Designing a minibinder against an HTH merR-type domain-containing protein from Dethiosulfovibrio

Target sequence: MVEKLLSFKEVAGKAGLGESRARTLRERYLKAVPFVGEGRSRRYTEVAASVLSRADELEKQGKRGRTVLNELLGSGSEYGLEDLKEVIENLEGEVAFLKGELSSMRRESSSLRRRVFHLESRVVSLETSGWNLRDFLRSILSFLDEMLDF

Starting binder sequence: MSEEEKRKAIERLERQGEVLGVLARRLREIEDDLSEEEKDIVEELKEFIESLEDEFQRMYNFVKSL

A model of the two together, with the target as the first chain:
Amino acid sequence: MVEKLLSFKEVAGKAGLGESRARTLRERYLKAVPFVGEGRSRRYTEVAASVLSRADELEKQGKRGRTVLNELLGSGSEYGLEDLKEVIENLEGEVAFLKGELSSMRRESSSLRRRVFHLESRVVSLETSGWNLRDFLRSILSFLDEMLDF
Amino acid sequence: MSEEEKRKAIERLERQGEVLGVLARRLREIEDDLSEEEKDIVEELKEFIESLEDEFQRMYNFVKSL
Repeated sequence: MVEKLLSFKEVAGKAGLGESRARTLRERYLKAVPFVGEGRSRRYTEVAASVLSRADELEKQGKRGRTVLNELLGSGSEYGLEDLKEVIENLEGEVAFLKGELSSMRRESSSLRRRVFHLESRVVSLETSGWNLRDFLRSILSFLDEMLDF
Repeated sequence: MSEEEKRKAIERLERQGEVLGVLARRLREIEDDLSEEEKDIVEELKEFIESLEDEFQRMYNFVKSL
């Protein structure tokens, strides 16, 4: 089952922590906090909330730095790996979907271009007539050349 | 896609949408003293423009959804 991806604000809320405290713990124990993405695209699962809550509890017990990190890694990293696998699979699916959509658009553009060439062939065979139609068809070809160039 | 890249793509597509509108208007303004074959071609073009508008809208919606 794919778990819901959360923002850091939502993670802090689920951990029962203020954002400032949650951010401090995240920075101190970043190696133990499961996430995907980089920079502003980081996303988290509920496991991240459990890790931050436990880190807060361990610090309140008087434990510090390396000791807290080692305890988090010993218990939290296996949960994080499964969540990360699910997120990676979802991202791979999104990439495949986007590639499929782009291929479909390219096929439709090719089909439309073939239809325009057929119409242009008909118009060219009409001597002296259809000058406006010929210009119109060339305008369509110019549009099609630029349409997928977004 | 960064927000800047998305914004630039949307702006370009909106300009392209204006071009498509001009093409559709030009089609409607072609004079009525056409031959029977030219009238057939114009009718086929009207159907083609509808297809093109549909595909353009699909592409525009795709980019906006990124």

All structures and binding effects described here are predicted by computation, not measured in the laboratory.

Trial 1. Engineered into the starting binder, the first template, the mutations E to I at position 38 and E to W at position 44 loosen predicted binding. Both replace a charge on the binder's second helix with a hydrophobic group. Neither design docks reliably, so contacts cannot explain the decline, and the template stays.

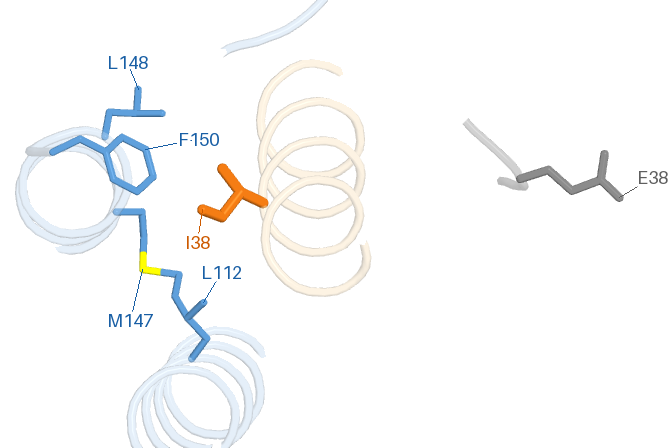
E to I at position 38, with the old binder laid onto the new pose near target L112, M147, L148 and F150; the old side chain is gray, the new one orange and target residues blue. Throughout, dashed lines are the polar contacts of just the one model drawn; some don't hold up in repeat predictions, and the text doesn't count them.

Trial 2. Introducing R to K at position 12, E to M at position 44 and R to N at position 58 leaves predicted binding about the same. The first mutation keeps a positive charge on the first helix, and the others remove charges from the second. The binder's placement remains uncertain, and none is kept.

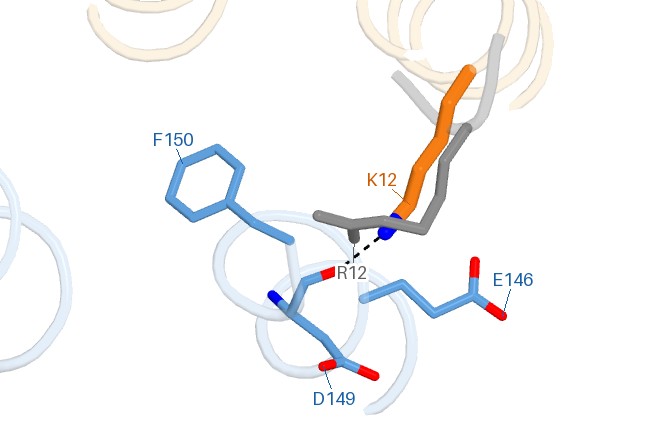
R to K at position 12, with target E146, D149 and F150.

Trial 3. Our calculations indicate that E to D at position 44 is roughly neutral toward complex formation. Aspartate offers the same charge with a shorter reach. No dependable pose emerges, and the template retains E44.

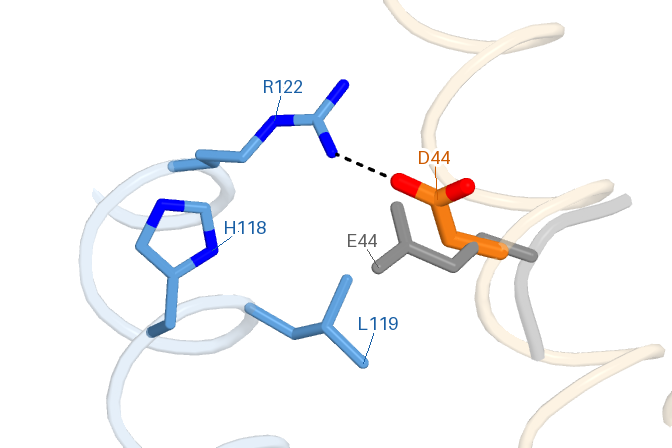
E to D at position 44, with target H118, L119 and R122.

Trial 4. Engineered into the template, R to Y at position 58 makes little difference to predicted binding. An aromatic ring replaces a flexible, positive side chain, but the binder still finds no definite site. The mutation is dropped.

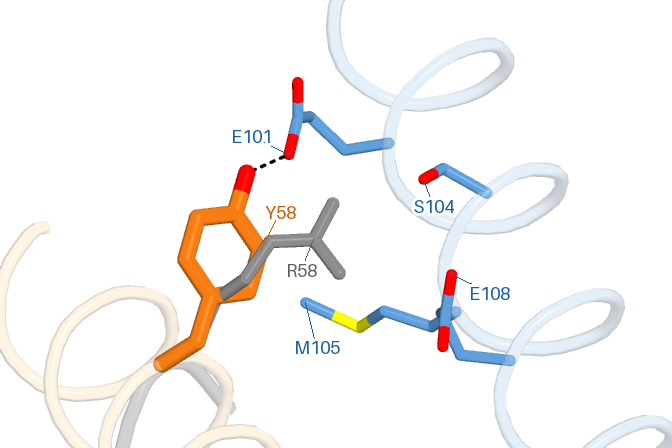
R to Y at position 58, with target E101, S104, M105 and E108.

Trial 5. Introducing S to E at position 51 leaves predicted binding essentially unchanged. The added negative charge on the second helix does not settle the binder into a reliable pose, so S51 stays.

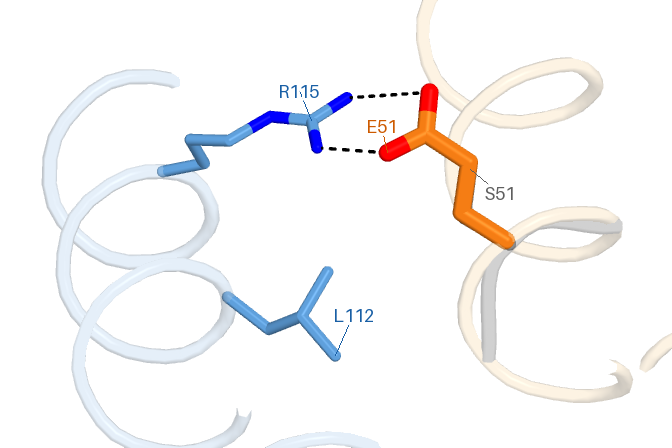
S to E at position 51, with target L112 and R115.

Trial 6. Our calculations indicate that E to Y at position 44, E to D at position 47 and I to M at position 49 are together about neutral toward complex formation. These second-helix mutations add a ring, shorten an acid and make a hydrophobic side chain more flexible. Docking is still unresolved, and the template stands.

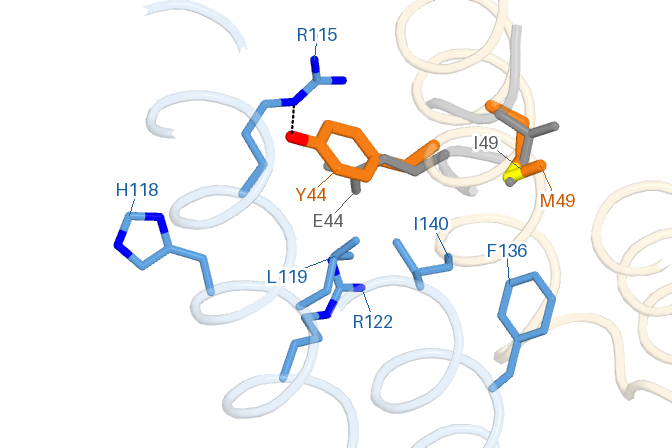
E to Y at position 44 and I to M at position 49, with target R115, H118, L119, R122, F136 and I140.

Trial 7. Engineered into the template, F to L at position 48 and E to H at position 55 greatly tighten predicted binding. A well-defined complex now appears. On the binder's second helix, L48 lies against target R115, V116 and I140. Binder H55 hydrogen-bonds to target E108 and S109 and also touches M105, L112 and M147. Leucine may fit where a rigid phenyl ring does not, and histidine may remove a repulsion from target E108, although the trial cannot separate these effects. Both mutations enter the template.

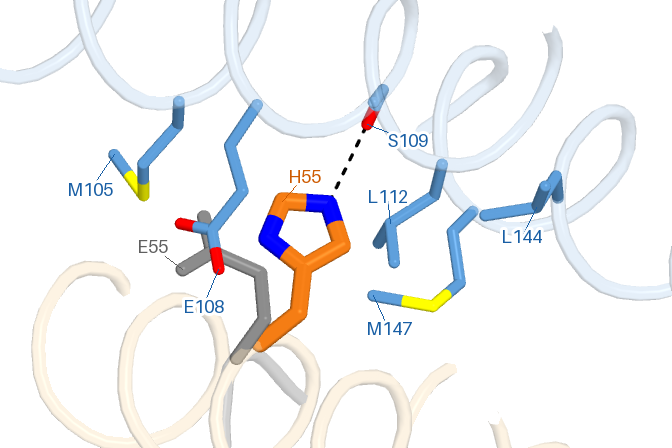
E to H at position 55, with target M105, E108, S109, L112, L144 and M147.

Trial 8. Introducing E to L at position 38 and R to V at position 58 sharply lowers predicted binding. In the template, binder E38 rests against target T128, while binder R58 forms salt bridges with target E101 and E108, hydrogen-bonds to S104 and touches M105. The variant has no reliable pose. Valine cannot reproduce arginine's polar network, a plausible cost now that the binder docks, but either mutation could be responsible. Both are discarded.

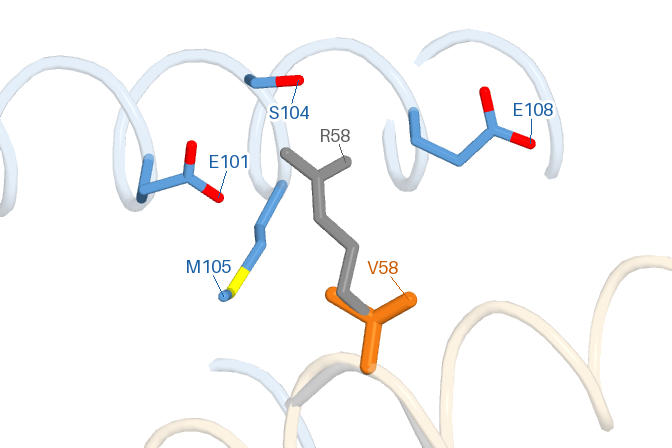
R to V at position 58, with target E101, S104, M105 and E108.

Trial 9. Our calculations indicate that M to Q at position 59 favors complex formation. This second-helix residue gives up target M105, keeps M147 and F150, and adds a hydrogen bond to the backbone of L148. Glutamine is similar to methionine in length, and its amide probably suits the exposed backbone at the target's end. Elsewhere, binder L13 and Q16 reach target M147 and binder R26 forms a salt bridge with target D135, while binder H55 and F56 lose some packing. Q59 joins the template.

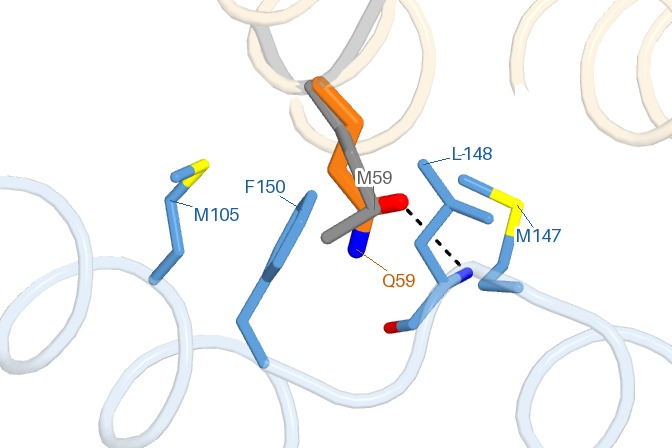
M to Q at position 59, with target M105, M147, L148 and F150.

Trial 10. Engineered into the template, I to L at position 41, L to I at position 45 and R to Y at position 58 loosen predicted binding. Binder residue 41 shifts from target L126 to R122 and V123, and residue 45 extends from target F136 to L119, L133 and L137 as well. Binder Y58 hydrogen-bonds to target E101 and touches M105, but arginine's salt bridges and its bond to S104 are gone. The lost charge pairing may outweigh the added packing, though no mutation is isolated. The template is unchanged.

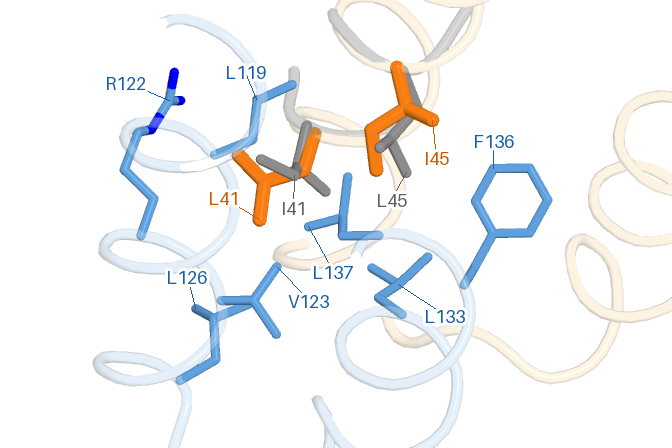
L to I at position 45 and I to L at position 41, with target L119, R122, V123, L126, L133, F136 and L137.

Trial 11. Introducing V to A at position 19 and L to M at position 52 greatly lowers predicted binding. On the binder's first helix, the smaller A19 still touches target F143. On the second, M52 keeps leucine's contacts with target L112, I140 and F143 but loses L144. Binder R12 and L13 also lose contact with target E146 and M147, respectively. A poorer hydrophobic fit at either mutated site could be the cause, and neither mutation is kept.

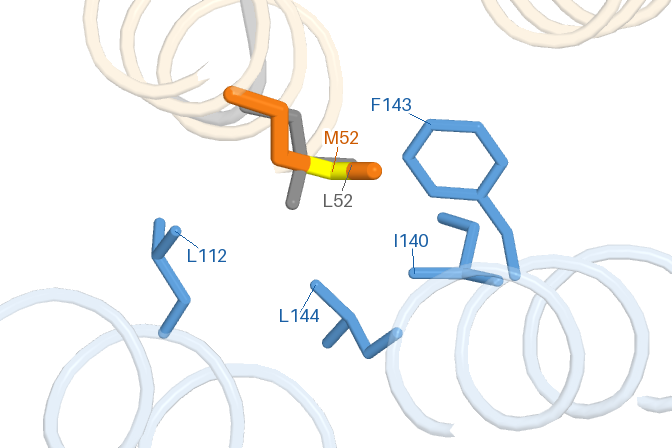
L to M at position 52, with target L112, I140, F143 and L144.

Trial 12. Our calculations indicate that L to I at position 45 with L to M at position 52 strongly disfavors complex formation. Binder I45 adds target L137 to F136, and M52 keeps all of leucine's partners, so these contacts do not explain the decline. Binder R12 and L13 again lose their hold near the target's end. M52 is common to this trial and the previous one, which suggests, without proving, that this hydrophobic site prefers leucine's branched shape. The template stays.

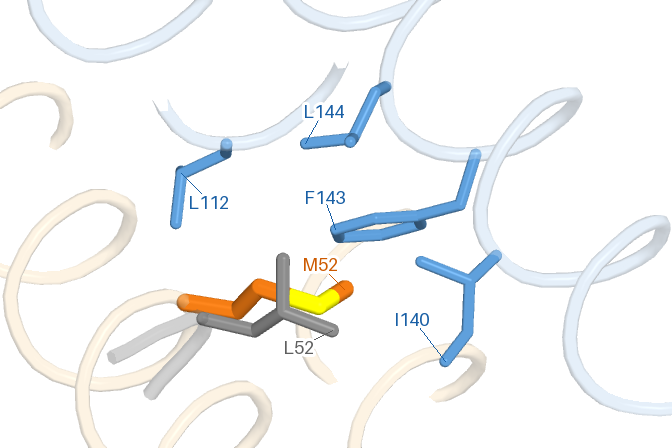
L to M at position 52, with target L112, I140, F143 and L144.

Trial 13. Engineered into the template, Q to K at position 16, L to I at position 23 and L to I at position 45 tighten predicted binding. Binder residue 16 moves its hydrogen bond from the backbone of target F143 to that of M147. Binder I23 keeps target I140 and F143 but leaves F136 and S139, while I45 trades target F136 for L137 and L141. Binder L20, L27 and E37 gain contacts with target M147, I140 and L126, respectively. The helices seem to reseat slightly, and since I45 also occurs in two poorer variants, the gain can only be assigned to the combination. All three mutations enter the template.

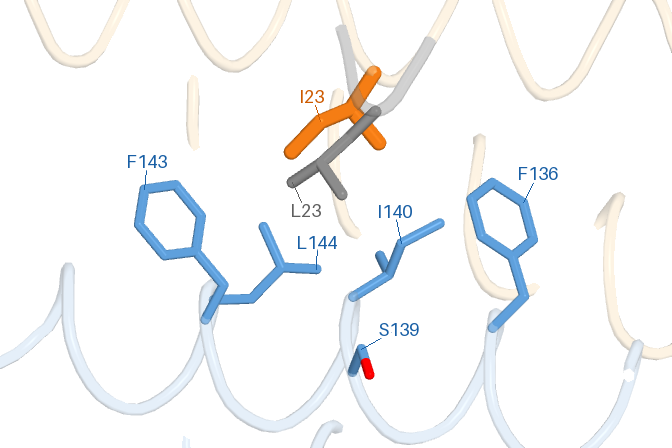
L to I at position 23, with target F136, S139, I140, F143 and L144.

Trial 14. Introducing G to L at position 17 leaves predicted binding about the same. Binder V19 picks up target M147, but neither glycine nor leucine at this first-helix position makes lasting contact with the target. The added bulk apparently has nothing to grip, and G17 stays.

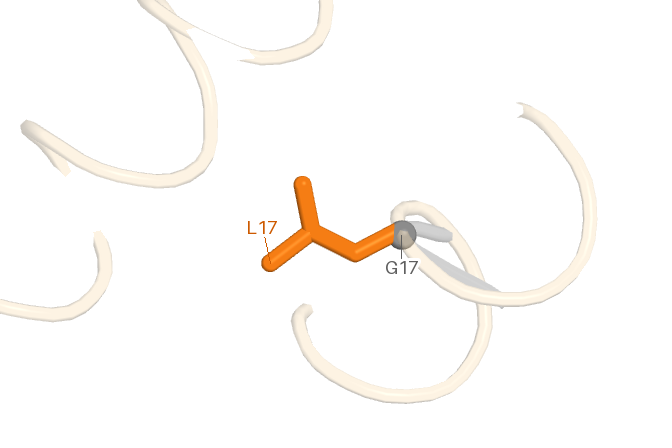
G to L at position 17, with no target residue close enough to draw.

Trial 15. Our calculations indicate that E to V at position 38 with I to R at position 41 disfavors complex formation. Binder V38 keeps target L133 but loses glutamate's contact with L126 and its hydrogen bond to T128. Binder R41 retains target R122 and L126 and bonds to the R122 backbone, yet brings its positive charge close to that arginine's own. The lost hydrogen bond, the repulsion or both may account for the result, and the pair is dropped.

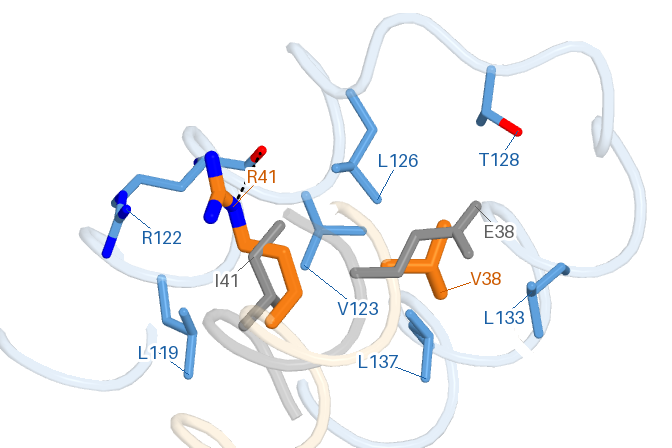
I to R at position 41 and E to V at position 38, with target L119, R122, V123, L126, T128, L133 and L137.

Trial 16. Engineered into the template, E to L at position 38 and F to V at position 62 greatly loosen predicted binding. In the template, binder E38 holds target L126, T128 and L133 near one end of the second helix, and binder F62 covers target L98, E101 and M105 near the other. The variant no longer docks reliably. Leucine cannot make glutamate's hydrogen bond and valine covers less surface than phenylalanine, so both ends may be weakened. Neither mutation is kept.

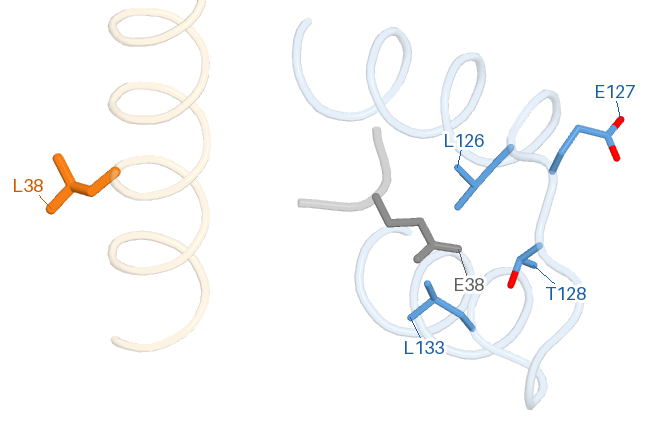
E to L at position 38, with the variant laid onto the template's pose near target L126, E127, T128 and L133.

Trial 17. Introducing E to S at position 47 leaves predicted binding largely intact. Binder E47 only grazes target R115, whereas S47 hydrogen-bonds to it. A bond at the edge of an interface competes with water, which may explain the lack of benefit. The template retains E47.

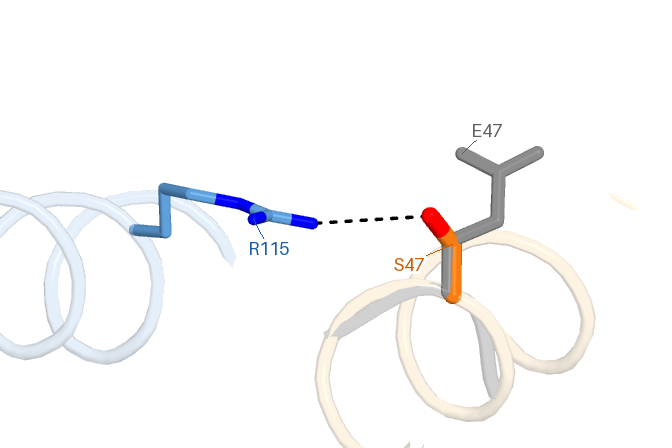
E to S at position 47, with target R115.

Trial 18. Our calculations indicate that R to I at position 26 with E to K at position 31 is about neutral toward complex formation. On the first helix, I26 settles against target F136, which arginine only brushes, and residue 31 makes no lasting contact in either form. Binder I30 and L34 meanwhile lose target F136 and L133, respectively, perhaps cancelling the gain. The mutations are not adopted.

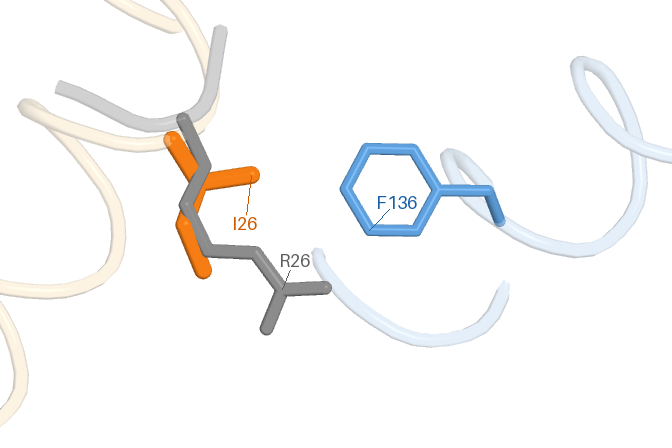
R to I at position 26, with target F136.

The best design is the template from trial 13. It carries K16, I23, I45, L48, H55 and Q59, has a confidently modelled interface, and is predicted to bind far better than the starting binder.

Final binder sequence: MSEEEKRKAIERLERKGEVLGVIARRLREIEDDLSEEEKDIVEEIKELIESLEDHFQRQYNFVKSL

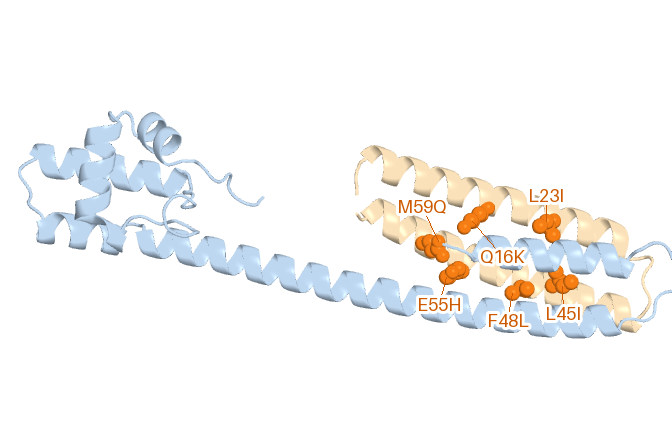
The final complex, with the target pale blue, the binder pale orange and side chains that differ from the start as orange spheres.

Against this target, the predictions favor a hydrophobic core with well-matched polar residues around it. On the binder's second helix, L48 meets target V116, L119 and L144, L52 meets L112, L144 and L148, and I45 meets L137 and L141. The first helix adds V19, L20, I23, L27 and I30 along target F136, I140, F143 and M147. Medium-sized, branched side chains appear to suit this core, and the complex first takes shape when L48 arrives together with H55.

At one end, the predictions favor histidine at binder position 55 beside target E108, arginine at 58 between target E101 and E108, and a large hydrophobic side chain at 62 over target L98 and M105. At the other, they favor glutamate at 38 for target T128 and isoleucine at 41 against target R122 and L126, with binder E44 forming a salt bridge to R122. Near the target's tail, K16 bonds to the backbone. Glutamine is preferred to methionine at 59, although it has no steady contact in the final model.

The predictions argue against hydrophobic residues at binder position 38, methionine at 52, a positive charge at 41, valine at 62 and loss of R58 from the docked design, though each of these is seen only alongside other mutations. The mutations tried at 17, 26, 31 and 47 bring no predicted gain, so an extra contact or a larger side chain is not enough by itself.